Student: I have a nanobody designed against a spore cortex-lytic protein from Bacillota.

The target sequence is: MSATGYIQVRAYTSAAQYPLKNVAIVITATDGTAVAMRLTDQSGKIAPIPIPVPPLAESQSPDPAERPYAVVNLYAHLAGYEQTEAENLQVFAGTTTVQNLEMIPLSELPDQWDQSVVYDTPPQNL

The starting design is: QVQLVESGGGLVQAGASLRLSCAASGSFDGIIVYQVGWYRQAPGKQRELVAAILDLFGKTNYADSVKGRFTISRDRAKNMVYLQMNSLKPEDTAVYYCNFVSLRGYEESDSWGQGTQVTVSS

This is the structural model for those sequences.
């Protein structure tokens, strides 16, 4: 019988840390299997996502070789923003793991910007 | 409401190629599809993920056993998902299932096809 932990997010813009509504939050297992999807509300939060985790008895083991938690990956998408991910989130039974997501607007390169050094290269595979 | 139909399976020799197709039809109203994929199940084994696309992210995942040989793709305009299978091996023998994972309102919803048999002889 598995226990349950939860994932909550706080999505906000990096510049002024304003909360972001309608960010698509997708949770997958480590093998890529989809677990859940939610959209953030006007405060940048989701309805907490329940995640099945090992029972608390197993998670109290002092042996670090035991996994006292479930591991998932989180992906965040909002049009006009860089895609954001948090890999290997640990979710413990009976707790809520809060993932803060600083969303970075896709750069608007004004026509007057003439220096490529101002801009870091984005990830290639998203 | 969403119906999935696989096609393109068959009997082939090792080293051959096959292309599986998955046609999606029915009503998508109020549905957000966020993952599409292919699973397979060999006799006496559990169903395993072969390849998937996280739709909103364009991110693909492949089982280690098929990396470099299989390619998943999607044609959103035609509601089609494809699996190009190259360099087929006898261990690829299985029933292949198309899967759409979606959110309708507040509830997760999965759609599965009936499956298409792929048999690879040595």

How does it sit?

Tutor: The structures and binding outcomes here are all computed, not measured, and numbering is sequential along each chain. The binder covers several target strands and the loop from D31 to A34. In CDR1, Y34 lies across target V26, A34, A36 and M37, I32 touches M37, and Q35 hydrogen-bonds to the backbone of target G32 and A34. In CDR2, L54 meets target T28 and Y75, while F57 rests against V26, Y75, A76, H77 and Q83. In CDR3, E108 hydrogen-bonds to the target's M37 backbone and forms a salt bridge with its R38.

Student: Does V101K/Y106S make a better or a worse binder?

Tutor: A better one, by prediction, so it becomes the parent sequence. K101 touches target A34 as valine does, and neither residue at 106 makes steady contact. The pose shifts, however: framework Y39 gains a hydrogen bond to target T33, framework L49 reaches target D31, and K59 pairs with target E85. These contacts may explain the gain, but neither mutation can take sole credit.

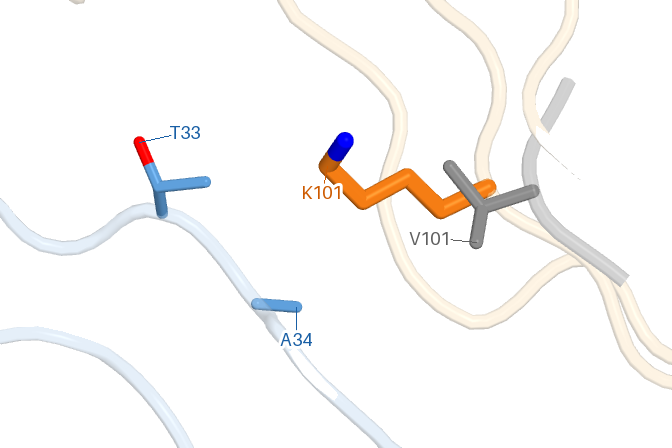
V101K beside target T33 and A34, with the old side chain gray, the new one orange and target residues blue. Dashes in these pictures mark polar contacts in a single prediction; the text follows the consensus of the predictions, so the two can differ.

Student: Does K101Y gain or lose affinity against that parent?

Tutor: It loses predicted affinity, so lysine stays. Tyrosine still touches target A34, but the binder moves and Y39 loses its bond to target T33. New contacts from L56 to target Q83 and N61 to target G32 apparently don't compensate. The rigid ring may fit less easily than a flexible lysine.

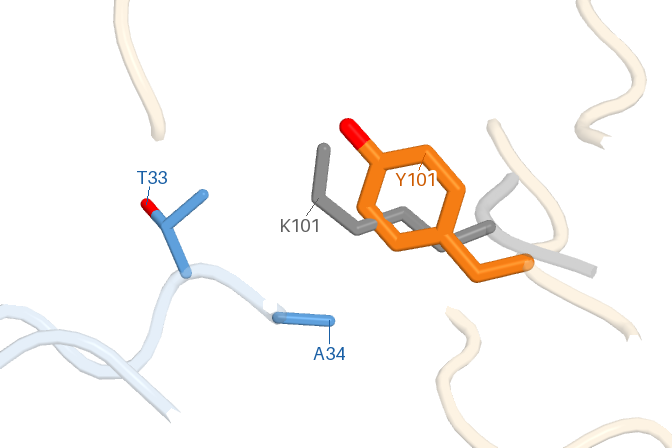
K101Y with target T33 and A34.

Student: Would F28N/K59N loosen the grip?

Tutor: No, the modelled grip stays about the same, and the parent sequence stands. Position 28 has no steady contact either way. K59 lies against target Y75 and pairs with E85, whereas asparagine only grazes them, and binder N61 gains contact with target G32. The salt bridge therefore looks dispensable.

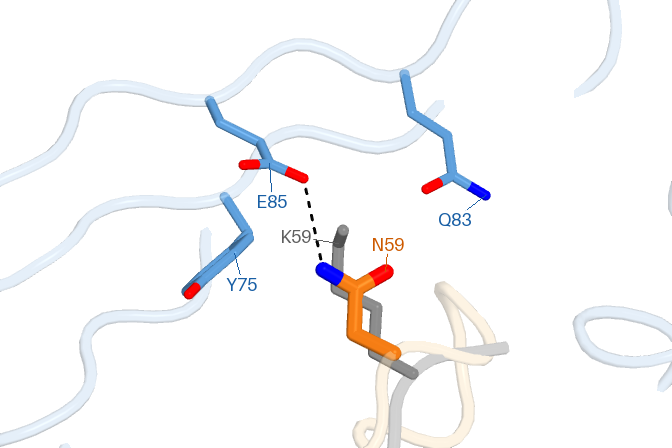
K59N with target Y75, Q83 and E85.

Student: Is the binder better or worse with D55E?

Tutor: It is predicted to be better, and this becomes the parent sequence. Binder D55 sits close to target D120, putting like charges together. With glutamate the pose shifts and position 55 has no steady target contact. The charge is unchanged, so the longer side chain probably helps by letting it move away.

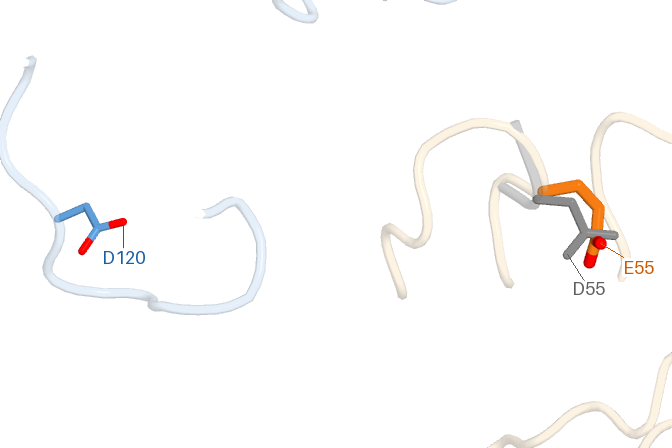
D55E with target D120.

Student: What happens to affinity with L54K/F57W?

Tutor: Predicted affinity falls sharply, and the pair is dropped. In the parent, L54 and F57 cover the target surface around T28, V26 and Y75. The variant has no reliable placement, so its contacts can't be read. Burying a charge or fitting a larger ring could each be costly, but this trial doesn't separate them.

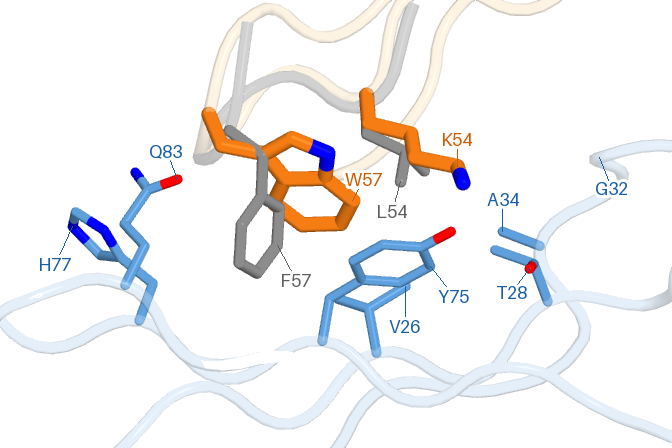
L54K/F57W laid onto the earlier pose, with target residues including V26, T28, Y75 and H77.

Student: Would L56Y lose grip?

Tutor: Yes, the grip is expected to loosen, so leucine stays. Both residues touch target H77 and bond through their backbone to target Q83, and tyrosine also reaches target P123. The contacts don't explain the loss, though they show that touching more need not help.

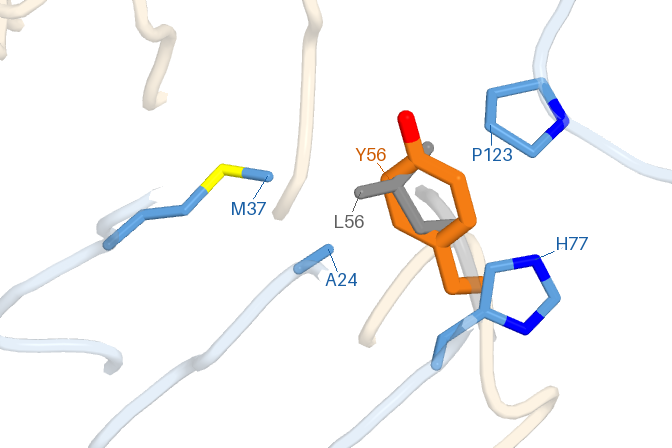
L56Y with target A24, M37, H77 and P123.

Student: Does Y34V make it better or worse?

Tutor: Neither; it is predicted to be comparable, and the parent keeps tyrosine. Valine retains target V26 and M37 but gives up A34 and A36. Binder I32 also leaves target M37, and E108 leaves target A36. Meanwhile K101 reaches target M37, and L103 reaches target R38 and L39, so CDR3 seems to compensate for the smaller side chain.

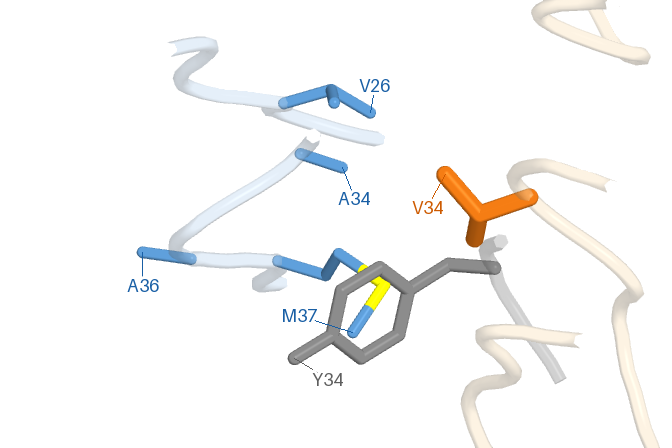
Y34V with target V26, A34, A36 and M37.

Student: Does I32L/K101R gain or lose affinity?

Tutor: It loses a great deal of predicted affinity and is set aside. Leucine keeps the contact with target M37, and arginine adds a hydrogen bond to the target's A34 backbone. But Q35 loses its bond to target G32, and Y39 its bond to target T33. Disturbing that loop's partners may be the cost, though either mutation could be responsible.

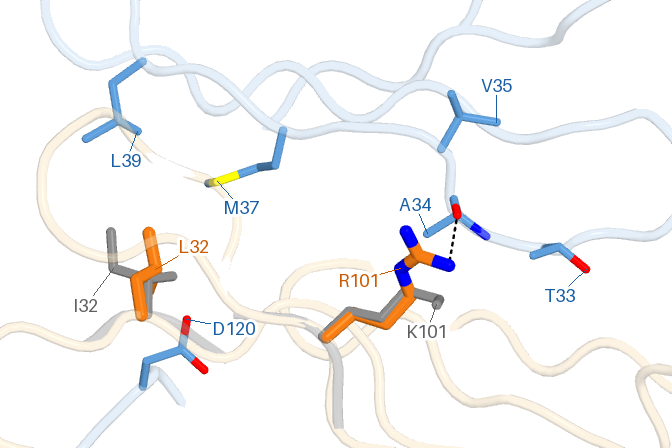
I32L/K101R with the old binder laid onto the new pose, near target residues including T33, A34 and M37.

Student: Would the grip slacken with F57M?

Tutor: No, the computed grip is about the same, and F57 stays. Methionine covers target V26, Y75, A76 and H77, missing only Q83. That suggests this patch needs hydrophobic coverage more than an aromatic ring.

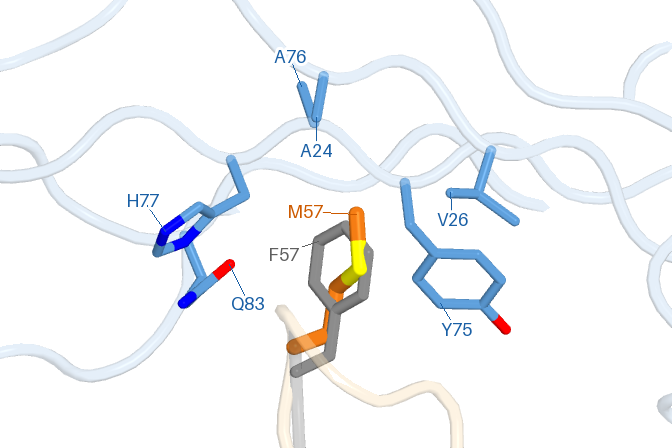
F57M with target residues including V26, Y75, A76, H77 and Q83.

Student: How about L56Y/E108V, better or worse?

Tutor: Far worse in the prediction, so it isn't kept. Y56 retains the contacts with target H77 and Q83. Valine touches target M37 but cannot reproduce glutamate's bond to that backbone or its salt bridge to target R38. The pose shifts: L103 reaches target L39, while I32 leaves target M37 and F57 leaves target V26. Since L56Y alone does less predicted harm, losing the acid probably adds to the damage.

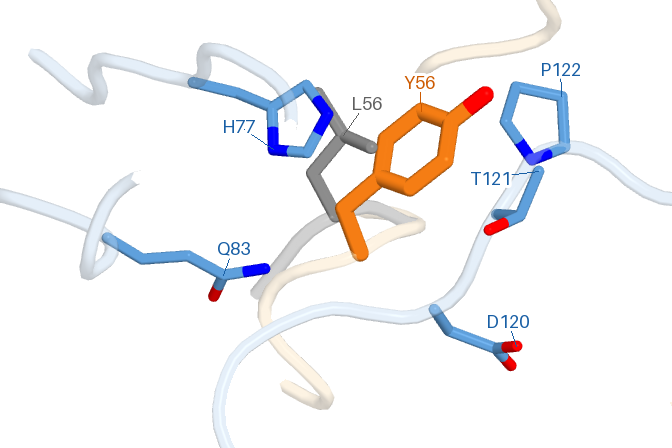
L56Y with the old binder laid onto the new pose, near target residues including H77, Q83 and D120.

Student: Does affinity rise or fall with V33I/R104D?

Tutor: Neither; predicted affinity is conserved, and the parent sequence is unchanged. These CDR1 and CDR3 positions make no steady target contact before or after, which may be why even a charge reversal is tolerated.

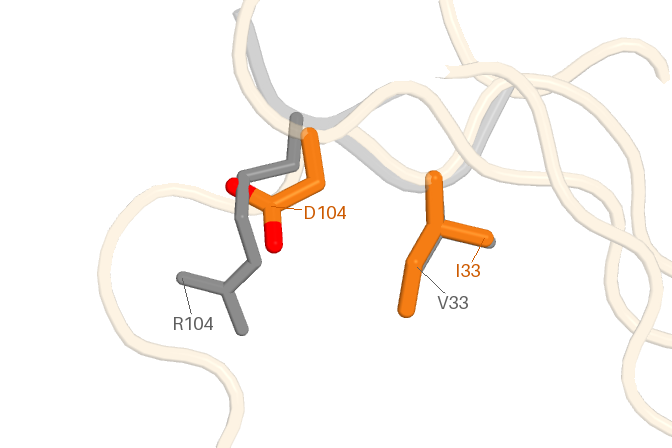
V33I/R104D with the old binder laid onto the new pose, and no target residue close enough to draw.

Student: Would Q35E/K59L weaken the hold?

Tutor: Yes, the modelled hold is much weaker, so we discard it. Leucine touches target Y75 as lysine does. E35 keeps the backbone bond to target A34 but loses the one to G32. Glutamine's amide can donate a hydrogen bond to a backbone carbonyl, which a charged glutamate cannot. That is a plausible cause, although K59L may contribute.

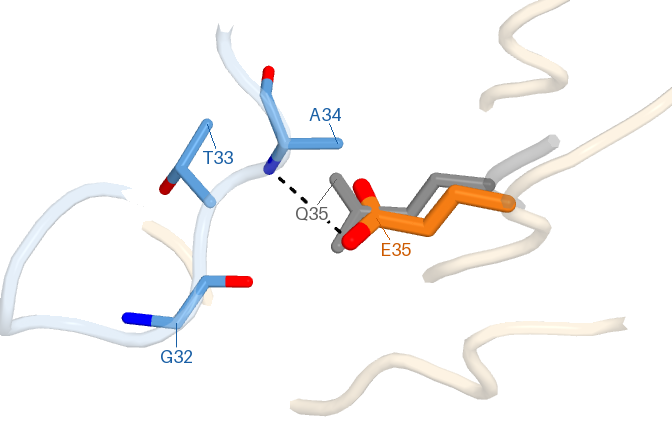
Q35E with target G32, T33 and A34.

Student: Is I32Y/L54I a better or a worse binder?

Tutor: A much worse one, as predicted, and the parent stands. Y32 still meets target M37. Leucine at 54 rests against target T28 and Y75, whereas isoleucine, branching nearer the backbone, only brushes V26, T28 and G32. Binder Q35 and L49 lose their links to target G32, and Y39 its bond to target T33, although Q35 now touches that threonine and N61 bonds to the target's G32 backbone. Shape at 54 may matter, but the tyrosine could share the blame.

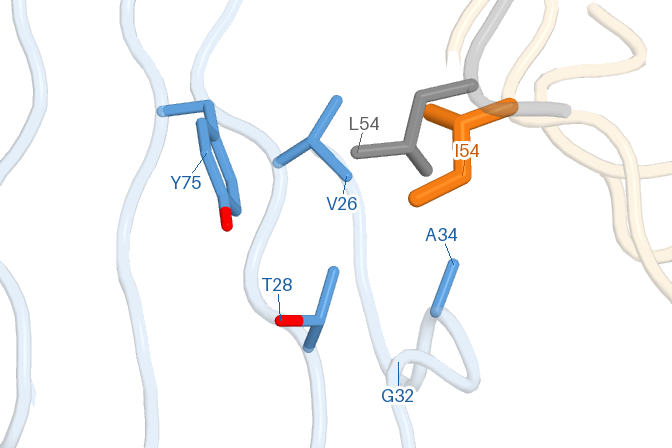
L54I with target V26, T28, G32, A34 and Y75.

Student: Does Q35E/K101L gain or lose affinity?

Tutor: Predicted affinity drops steeply, so it isn't carried forward. Both new residues touch target A34, but E35 again lacks the bond to target G32. Y39 also loses target T33, and L49 loses target G32. Both trials containing Q35E fare badly, which casts suspicion on it without isolating it.

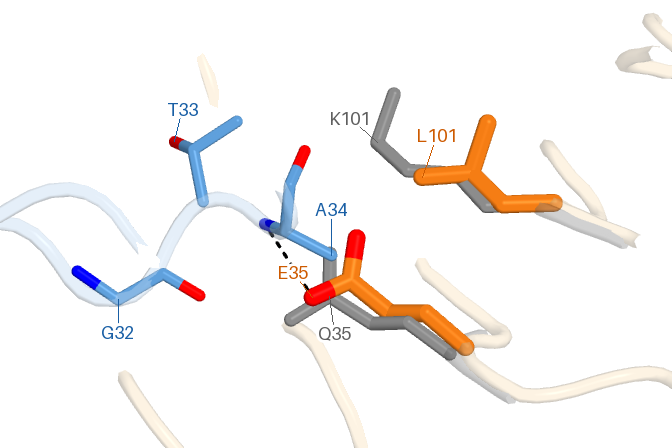
Q35E/K101L with target G32, T33 and A34.

Student: Would E108D lose grip?

Tutor: No, the predicted grip tightens, and it becomes the parent sequence. Aspartate keeps glutamate's contact with target A36, its bond to the M37 backbone and its salt bridge with R38. The contacts alone don't explain the gain; perhaps the shorter side chain gives up less flexibility on binding.

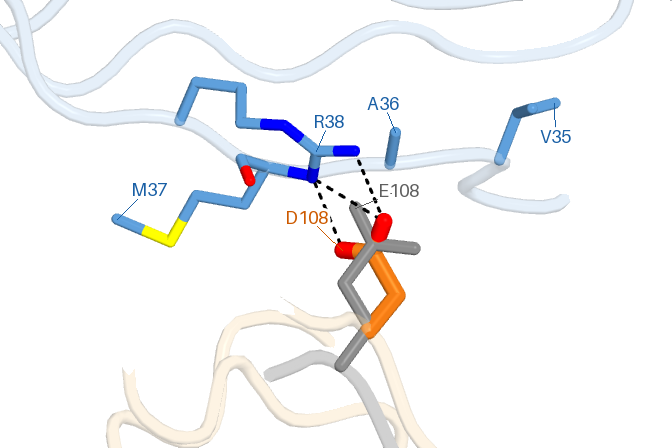
E108D with target V35, A36, M37 and R38.

Student: Which design is best overall?

Tutor: The one carrying D55E/V101K/Y106S/E108D. It is predicted to bind far better than the start, with a confidently modelled interface.

Its sequence is: QVQLVESGGGLVQAGASLRLSCAASGSFDGIIVYQVGWYRQAPGKQRELVAAILELFGKTNYADSVKGRFTISRDRAKNMVYLQMNSLKPEDTAVYYCNFKSLRGSEDSDSWGQGTQVTVSS

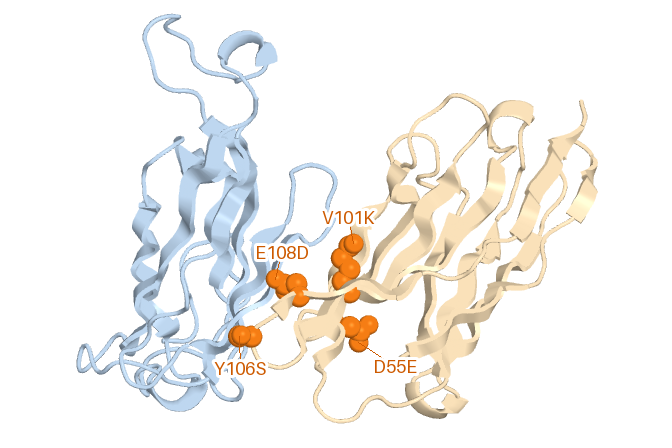
The final complex, with the target pale blue, the binder pale orange and side chains that differ from the start as orange spheres.

Student: So what does this target want from a binder?

Tutor: The predictions favor close polar pairing with its D31 to A34 loop: glutamine at binder 35 for the backbone, Y39 for target T33, and L49 alongside. Lysine is favored at 101, since every variant replacing it loses the Y39 bond. At 108 they favor an acid, preferably aspartate, for target M37 and R38.

They also favor hydrophobic cover around target V26, Y75 and H77, with leucine at binder 54 and 56 and phenylalanine or methionine at 57. Target M37 is covered by binder I32, L103 and either tyrosine or valine at 34. Binder positions 28, 33 and 104 appear tolerant.

They argue against an acid held close to target D120, and against tyrosine at binder 56 or 101. On the weaker evidence of paired mutations, they also disfavor glutamate at 35, valine at 108, and replacing I32 or L54.